Nanobody design against a DUF1330 domain-containing protein

The target is a DUF1330 domain-containing protein from Bacteroidota, and the sequence used here may be one domain of it. Its binding site is almost entirely helical, with nonpolar side chains lying among charged ones.

Target sequence: MAITLMVSIKVEDFAKWKAAFDAAASMREKMGIKILGIFQEVVDERSVSLISEYPSLEVAKAILASPEWEAAQQKAGVIGGFQVTYFNKVQ

Starting nanobody sequence: EVQLVESGGGVVQPGGSLRLSCVASRILSRFGWTAWYRQTPGNQRDWLATIYGFGVENYADSVKGRFTVSRDNAKNTVYLQMNSLRPEDTALYYCRDSEAKYWGQGTLVTVSS

Modelled complex:
Amino acid sequence: MAITLMVSIKVEDFAKWKAAFDAAASMREKMGIKILGIFQEVVDERSVSLISEYPSLEVAKAILASPEWEAAQQKAGVIGGFQVTYFNKVQ
Amino acid sequence: EVQLVESGGGVVQPGGSLRLSCVASRILSRFGWTAWYRQTPGNQRDWLATIYGFGVENYADSVKGRFTVSRDNAKNTVYLQMNSLRPEDTALYYCRDSEAKYWGQGTLVTVSS
């Protein structure tokens, strides 16, 4: 039912990205998205990974393919590295 | 493939209202999305609003509080209710569904006195 995602991105500026991310909290709540962790790569602080839980695989795929998702990534300064992996939670 | 036809555009005065319709050729997915955009000459299409099959709505800041997106599954139709219209809302309005490959012709909205 619920699905775990790992999203890895490269951002132009972490503080800018984090501010935009925080500002979207109410929309994530409406969509049923839970943030489980936010991580920076140990050497490159602009390499960011998020672990999150979405209501279902179908909902996750719809949101990530949506026009407002794309616009939000550009506004937040995501410049590359976008990778998404879908996980079943084992433990 | 889903094909969409926009309608309901016209000429209105500032402060006026219009409701646009986006009629789909097939039953809209409960997991997909339908979104509204607008375009002025020489510019790219601007996203305005999205409605998901699971009922969540999202809006661009420029139209929040003035525009409302809604979906009538029985009619395979998504609406855009536009209130408090301003001259800068003048544009060609398009809808798109997550399953659509092509843009429609759009519907023209002109806001002028």

Residues are numbered sequentially along each chain, with no antibody numbering scheme. The site takes in target M27, K30 and M31 and a stretch from E58 to K75, which the nanobody meets with CDR1, CDR2 and part of its framework. All structures and outcomes here are computed, and none has been checked by experiment. Each round makes replacements in the baseline, the best design so far, and is judged against it.

Round 1 makes W33->Y/V56->Y in the starting design. Binder W33, in CDR1, lies across target A62, A65, S66 and P67, while V56, in CDR2, touches target M31. The pair ranks worse, and the variant cannot be placed on the target with confidence. Tyrosine offers less surface than tryptophan and more bulk than valine, so either replacement could be responsible.

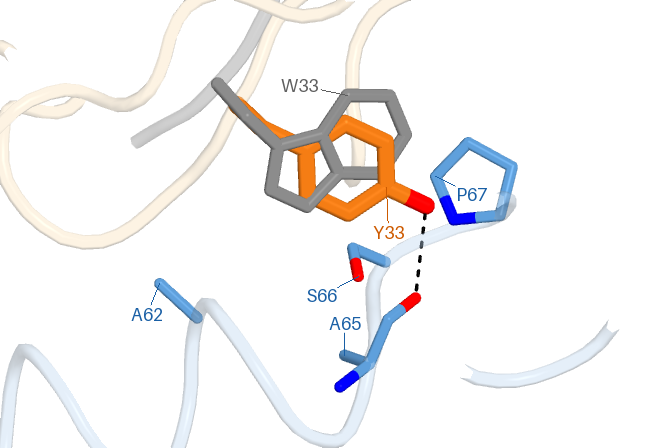
W33->Y is shown beside target A62, A65, S66 and P67, with the old side chain gray, the new one orange and target residues blue. Throughout, dashed lines are the polar contacts of just the one model drawn; a bond that most other predictions lack is treated as absent in the text.

Round 2 tries Y52->L in CDR2. The tyrosine contacts target M31, A62, I63, S66 and E68, and hydrogen bonds to the last two. The calculation disfavors leucine and finds no reliable binding arrangement. Leucine is shorter and has no polar group, so it probably cannot serve both the nonpolar and polar parts of this surface.

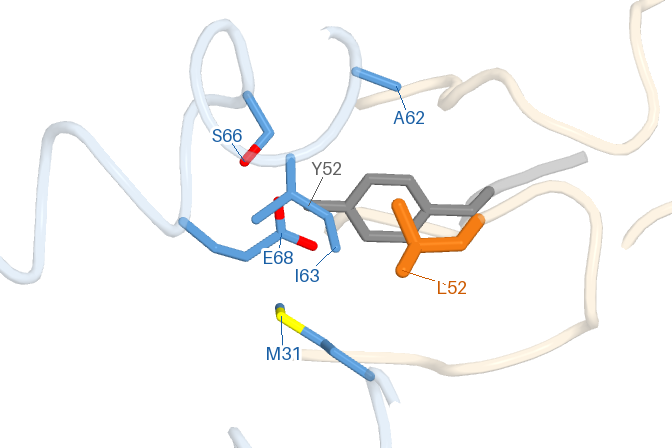
Y52->L is shown with target M31, A62, I63, S66 and E68.

In round 3, A35->I enlarges a CDR1 residue that only grazes target P67. This is predicted to be harmful, and the nanobody's position becomes uncertain. A branched side chain may crowd the proline or neighboring binder residues.

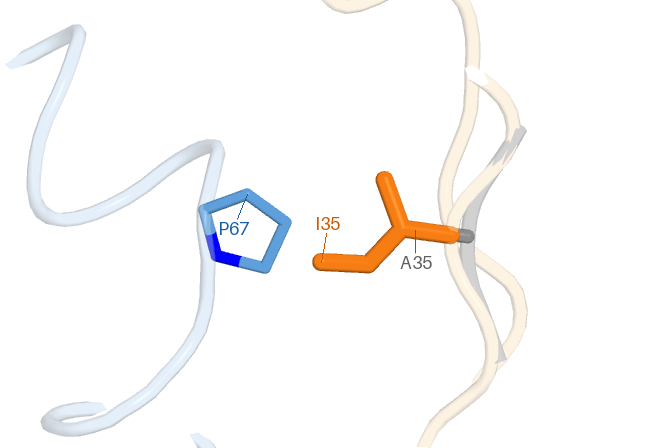
A35->I is overlaid on the earlier design's pose near target P67.

Round 4 combines F31->N/A35->V in CDR1. Binder F31 rests against target E58, and A35 is at the edge of target P67. The variant underperforms in silico and yields no dependable complex. Valine may crowd position 35 as isoleucine seems to, but its effect cannot be separated from that of asparagine.

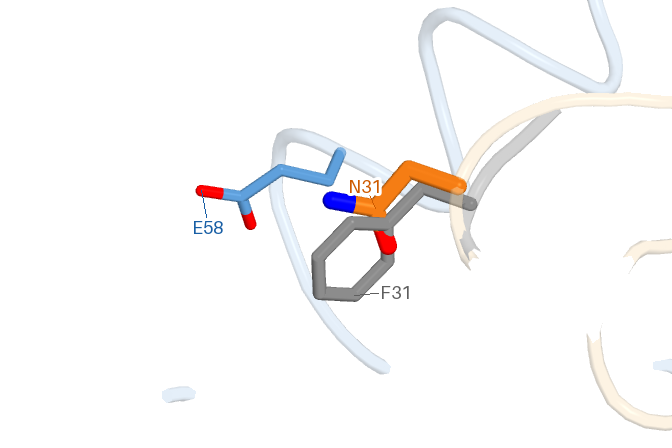
F31->N is overlaid on the earlier design's pose near target E58.

Round 5 makes N58->E in CDR2, where the asparagine lies against target M27 and E68. Predicted binding is reduced, with no trustworthy placement. A likely cause is repulsion between the new carboxylate and target E68.

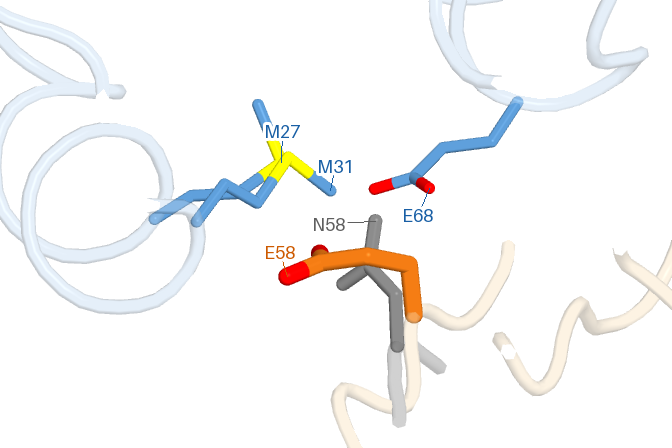
N58->E is shown with target M27, M31 and E68.

Round 6 tests F31->V, replacing the CDR1 ring that meets target E58. The design ranks far better and becomes the baseline. Valine keeps the contact with target E58 and adds V59, while binder W47 now reaches target A71. Binder T50 loses its hydrogen bond to target E68, and Y52 no longer presses against that residue, though it still hydrogen bonds to it. These scattered changes suggest that a compact nonpolar side chain lets the whole nanobody settle a little differently.

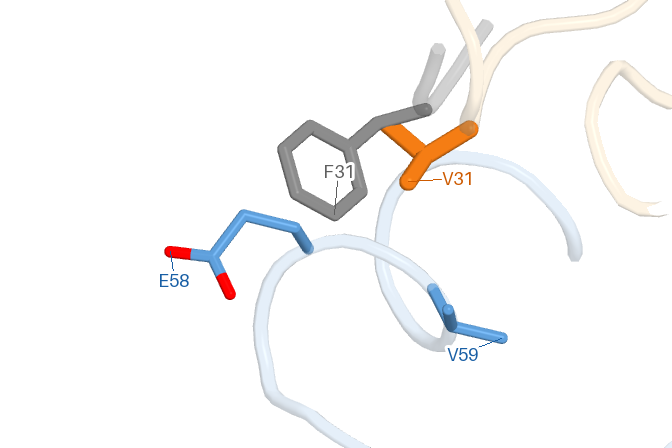
F31->V is shown with target E58 and V59.

Round 7 applies Y52->V/N58->K to the design carrying V31. Here binder Y52 touches target M31, I63 and S66, N58 touches target M27 and E68, and both hydrogen bond to E68, with Y52 also bonding to S66. Predicted binding is sharply reduced, and no convincing complex forms. Lysine might be expected to suit target E68, but any such benefit could be hidden by the loss of the tyrosine.

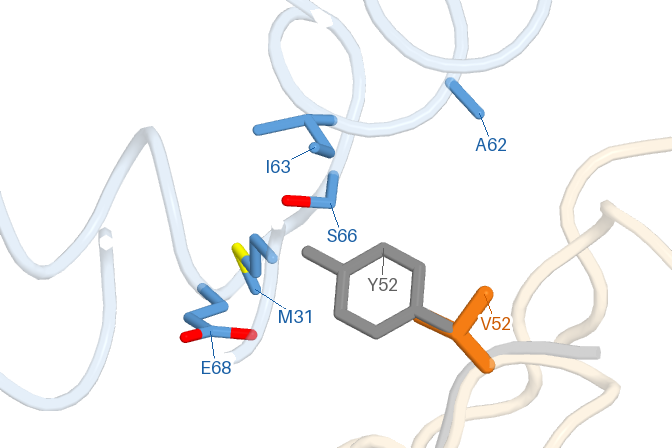
Y52->V is overlaid on the earlier design's pose with target M31, A62, I63, S66 and E68.

Round 8 makes the single replacement Y52->I, removing the ring beside target M31 and I63 and the hydrogen bonds to target S66 and E68. It is strongly disfavored by the calculation, which cannot settle on a placement. As with leucine, nonpolar bulk alone seems insufficient.

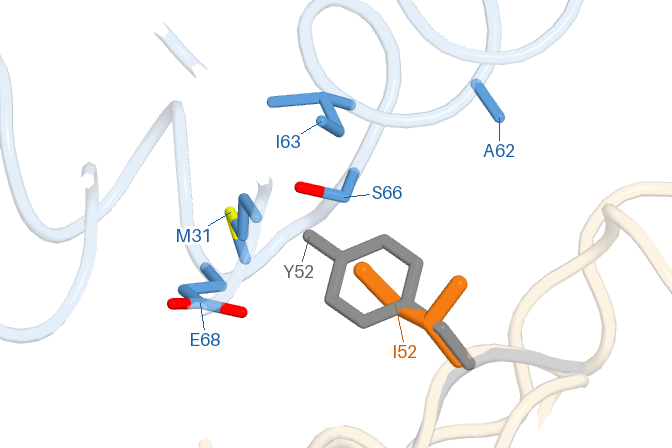
Y52->I is overlaid on the earlier design's pose with target M31, A62, I63, S66 and E68.

Round 9 tries W33->M. In this baseline the tryptophan covers target A62, A65, S66 and P67 and hydrogen bonds to the backbone of A62. Methionine ranks much worse, leaving the complex poorly defined. Its flexible chain has neither the broad face nor the NH donor of the indole ring, and both probably matter.

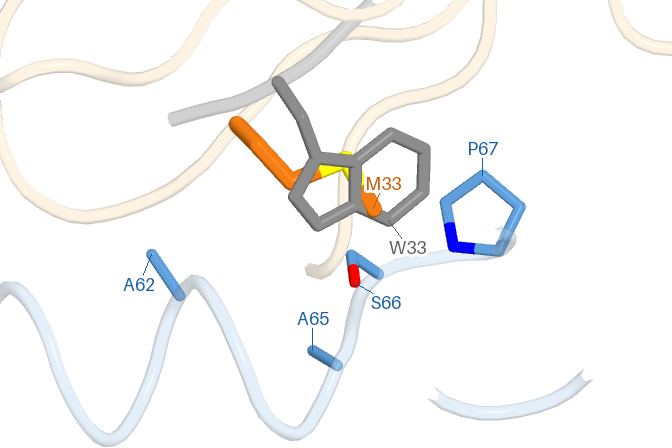
W33->M is shown with target A62, A65, S66 and P67.

Round 10 pairs N58->F/E99->D. Binder N58 touches target M27 and hydrogen bonds to E68, whereas E99, in CDR3, has no consistent contact with the target. The pair outperforms the baseline by a wide margin in silico and is carried forward. Binder F58 gives up the hydrogen bond but lies against target M27, M31 and E68, and D99 makes no lasting contact. Binder T50 regains its hydrogen bond to target E68, and both T50 and Y52 press against that residue. Meanwhile Y52 loses some contact with target S66, and F54 leaves target V59 and I63. Aromatic rings associate well with methionine, which offers a plausible explanation, although the shares of the two replacements are not separated.

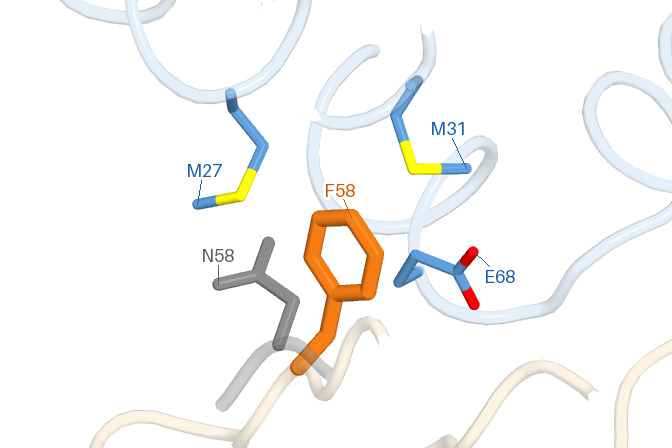
N58->F is shown with target M27, M31 and E68.

Round 11 makes F58->L in the baseline that now carries V31, F58 and D99. The phenylalanine spans target M27, M31 and E68. The replacement is predicted to be harmful. Leucine retains target M27 and E68 but misses M31, and a renewed contact between binder F54 and target V59 does not compensate. This supports the inference that a ring wide enough to meet both methionines is valuable.

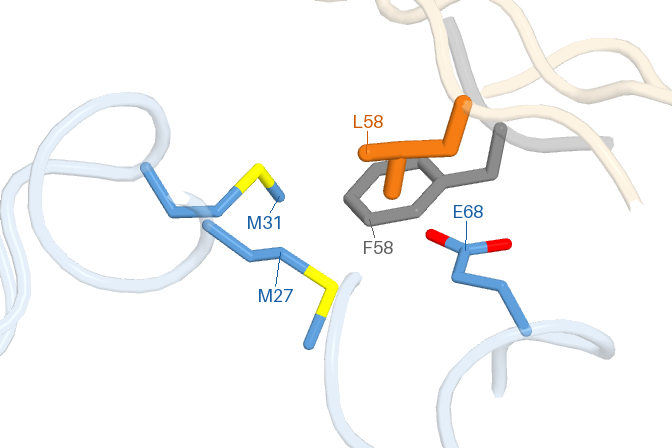
F58->L is shown with target M27, M31 and E68.

Round 12 tests Y52->H, where the tyrosine now contacts target M31, I63 and E68 and hydrogen bonds to S66 and E68. Histidine ranks worse. It still touches target M31 and I63 and bonds to E68, but loses the S66 bond and the close fit against E68. Unlike the aliphatic replacements, it preserves a defined complex, suggesting that a smaller polar ring does part of the tyrosine's job.

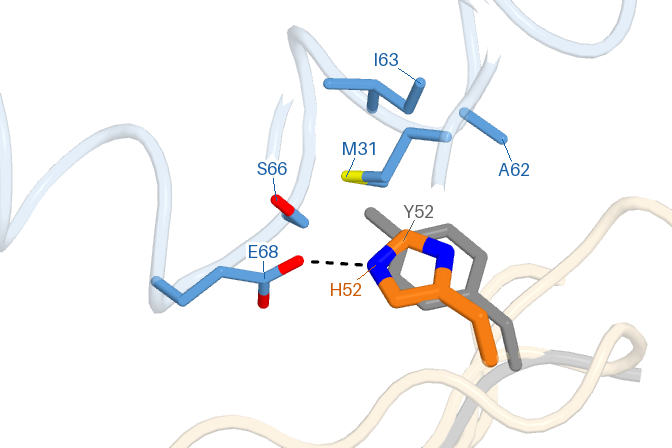
Y52->H is shown with target M31, A62, I63, S66 and E68.

In round 13, S29->G removes a CDR1 side chain that just brushes target E58. Predicted binding is essentially unchanged, and the baseline stays. Glycine makes no regular target contact, and binder A35 slips away from target P67. The serine appears to contribute little.

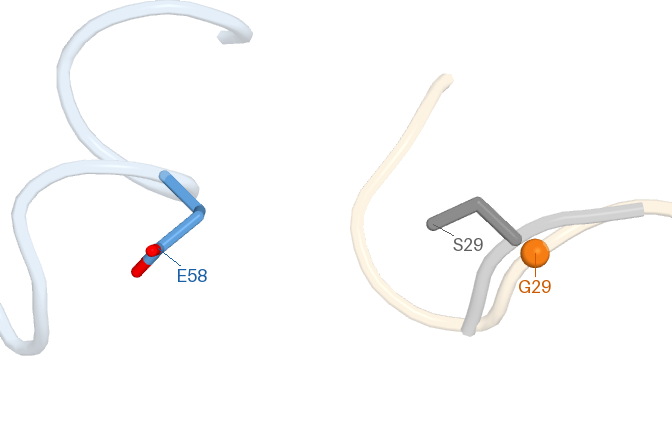
S29->G is shown near target E58.

Round 14 makes T50->L/Y52->K in CDR2. Both original residues touch and hydrogen bond to target E68, and Y52 also engages target M31, I63 and S66. The calculation heavily disfavors the pair and gives no credible placement. Removing both hydroxyls may leave E68 poorly accommodated even with a lysine nearby, but neither replacement is tested alone.

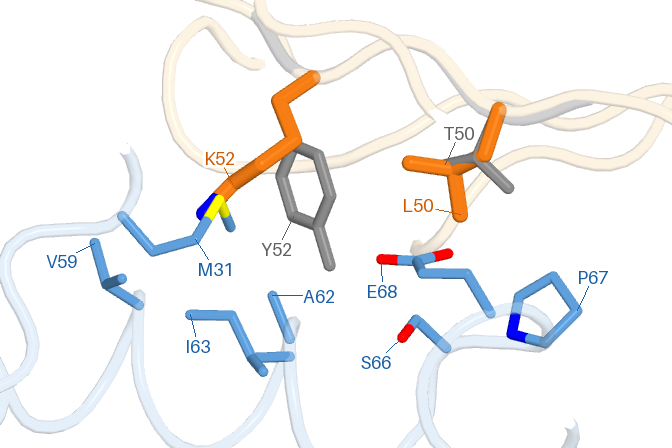
T50->L/Y52->K is overlaid on the earlier design's pose with target M31, V59, A62, I63, S66, P67 and E68.

Round 15 tries S29->R at the serine that lightly touches target E58. It is predicted to be harmless but brings no clear gain, so it is not kept. Arginine does form a salt bridge with target E58. At the rim of an interface, competition from water and the cost of ordering a long side chain may cancel that attraction.

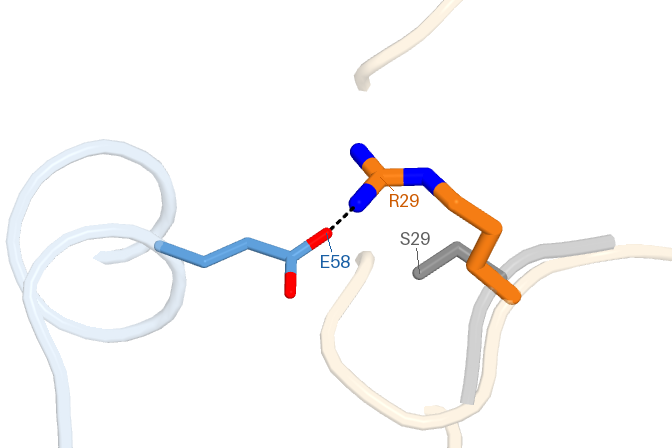
S29->R is shown with target E58.

Round 16 combines Y52->V/F58->L. Both binder rings contact target M31 and E68, with Y52 also reaching I63 and S66 and F58 reaching M27. The variant badly underperforms in silico, and its position on the target is unresolved. F58->L alone costs less and preserves a complex, so the valine probably accounts for much of the loss.

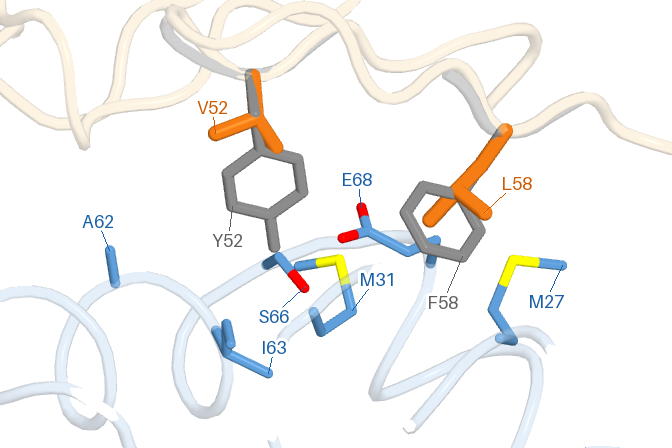
Y52->V/F58->L is overlaid on the earlier design's pose with target M27, M31, A62, I63, S66 and E68.

Round 17 makes V56->Y by itself, at a CDR2 valine lying against target K30 and M31. Predicted binding is reduced. Tyrosine keeps both contacts and even adds a hydrogen bond to the backbone of target K30, so the contacts do not explain the result.

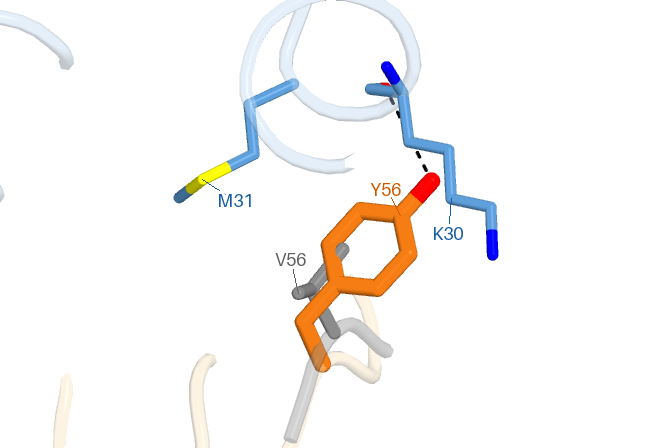
V56->Y is shown with target K30 and M31.

Round 18 tests W33->L, replacing the ring that bonds to the target A62 backbone and covers A62, A65, S66 and P67. The design ranks far worse. Leucine touches only target S66, binder A35 loses target P67, and binder Y52 loses its hydrogen bond to S66. The tryptophan thus seems to hold its neighbors in position as well as making its own contacts.

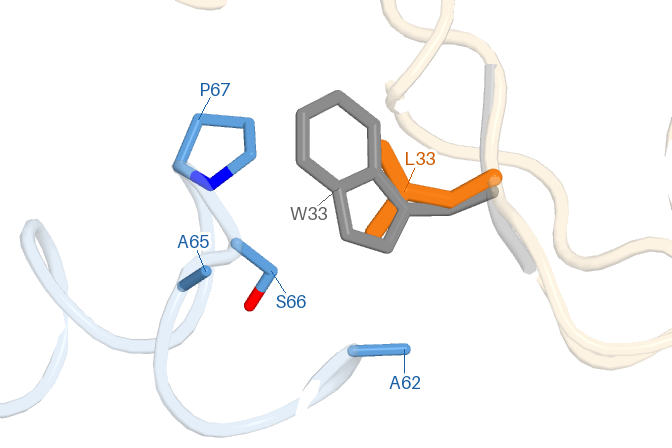
W33->L is shown with target A62, A65, S66 and P67.

Round 19 makes Y52->V alone, at the tyrosine that touches target M31 and I63 and bonds to S66 and E68. It is predicted to be very harmful, and no reliable complex emerges. Valine presumably lacks both the reach and the polarity needed here, which could be enough to explain the losses in rounds 7 and 16.

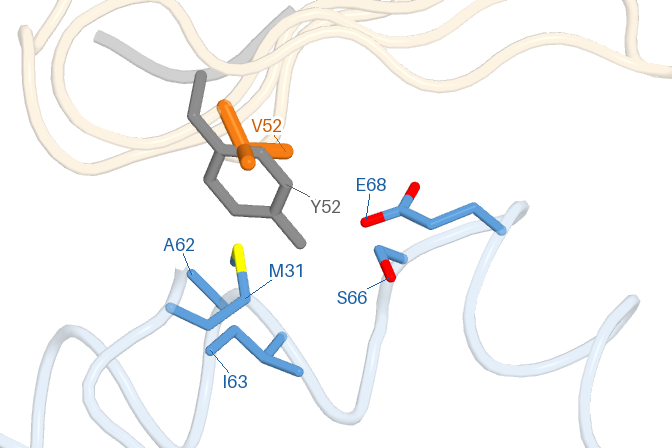
Y52->V is overlaid on the earlier design's pose with target M31, A62, I63, S66 and E68.

The best design overall is that of round 10, carrying F31->V/N58->F/E99->D. It ranks far better than the starting nanobody, and its interface is predicted with confidence.

Final nanobody sequence: EVQLVESGGGVVQPGGSLRLSCVASRILSRVGWTAWYRQTPGNQRDWLATIYGFGVEFYADSVKGRFTVSRDNAKNTVYLQMNSLRPEDTALYYCRDSDAKYWGQGTLVTVSS

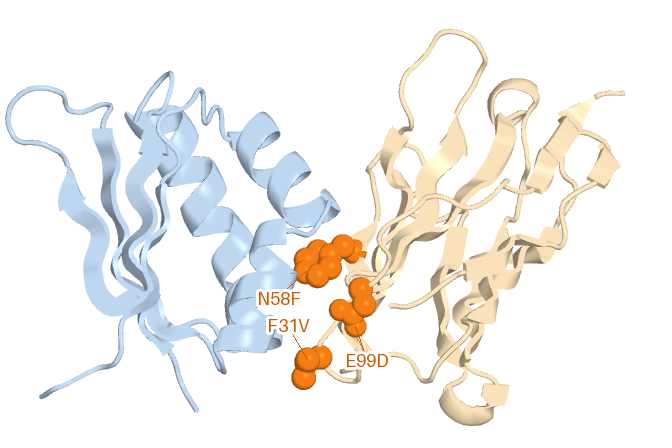
The whole final complex is shown with the target pale blue, the binder pale orange and the side chains that differ from the start as orange spheres.

Against this target, the predictions favor an interface built on aromatic residues at binder positions 33, 52 and 58. Tryptophan at 33 covers target A62, A65, S66 and P67 and bonds to the A62 backbone. Tyrosine at 52 joins nonpolar contact at target M31 and I63 with hydrogen bonds to S66 and E68. Phenylalanine at 58 spans target M27 and M31. Around these, the calculations prefer compact side chains: valine at binder 31 beside target E58 and V59, alanine at 35 beside target P67, and valine at 56 beside target K30 and M31.

Binder T50 adds a hydrogen bond to target E68, Y37 and W47 meet target P67, F54 touches target M31, and D61 forms a salt bridge with target K75, although none of these is tested individually. Binder position 29 tolerates both glycine and arginine, and the value of D99 is unresolved. The predictions argue against aliphatic replacements for the three aromatic residues, histidine at binder 52, added bulk at 35 or 56, and a negative charge at binder 58 beside target E68. They also show that an extra salt bridge or hydrogen bond need not improve a design.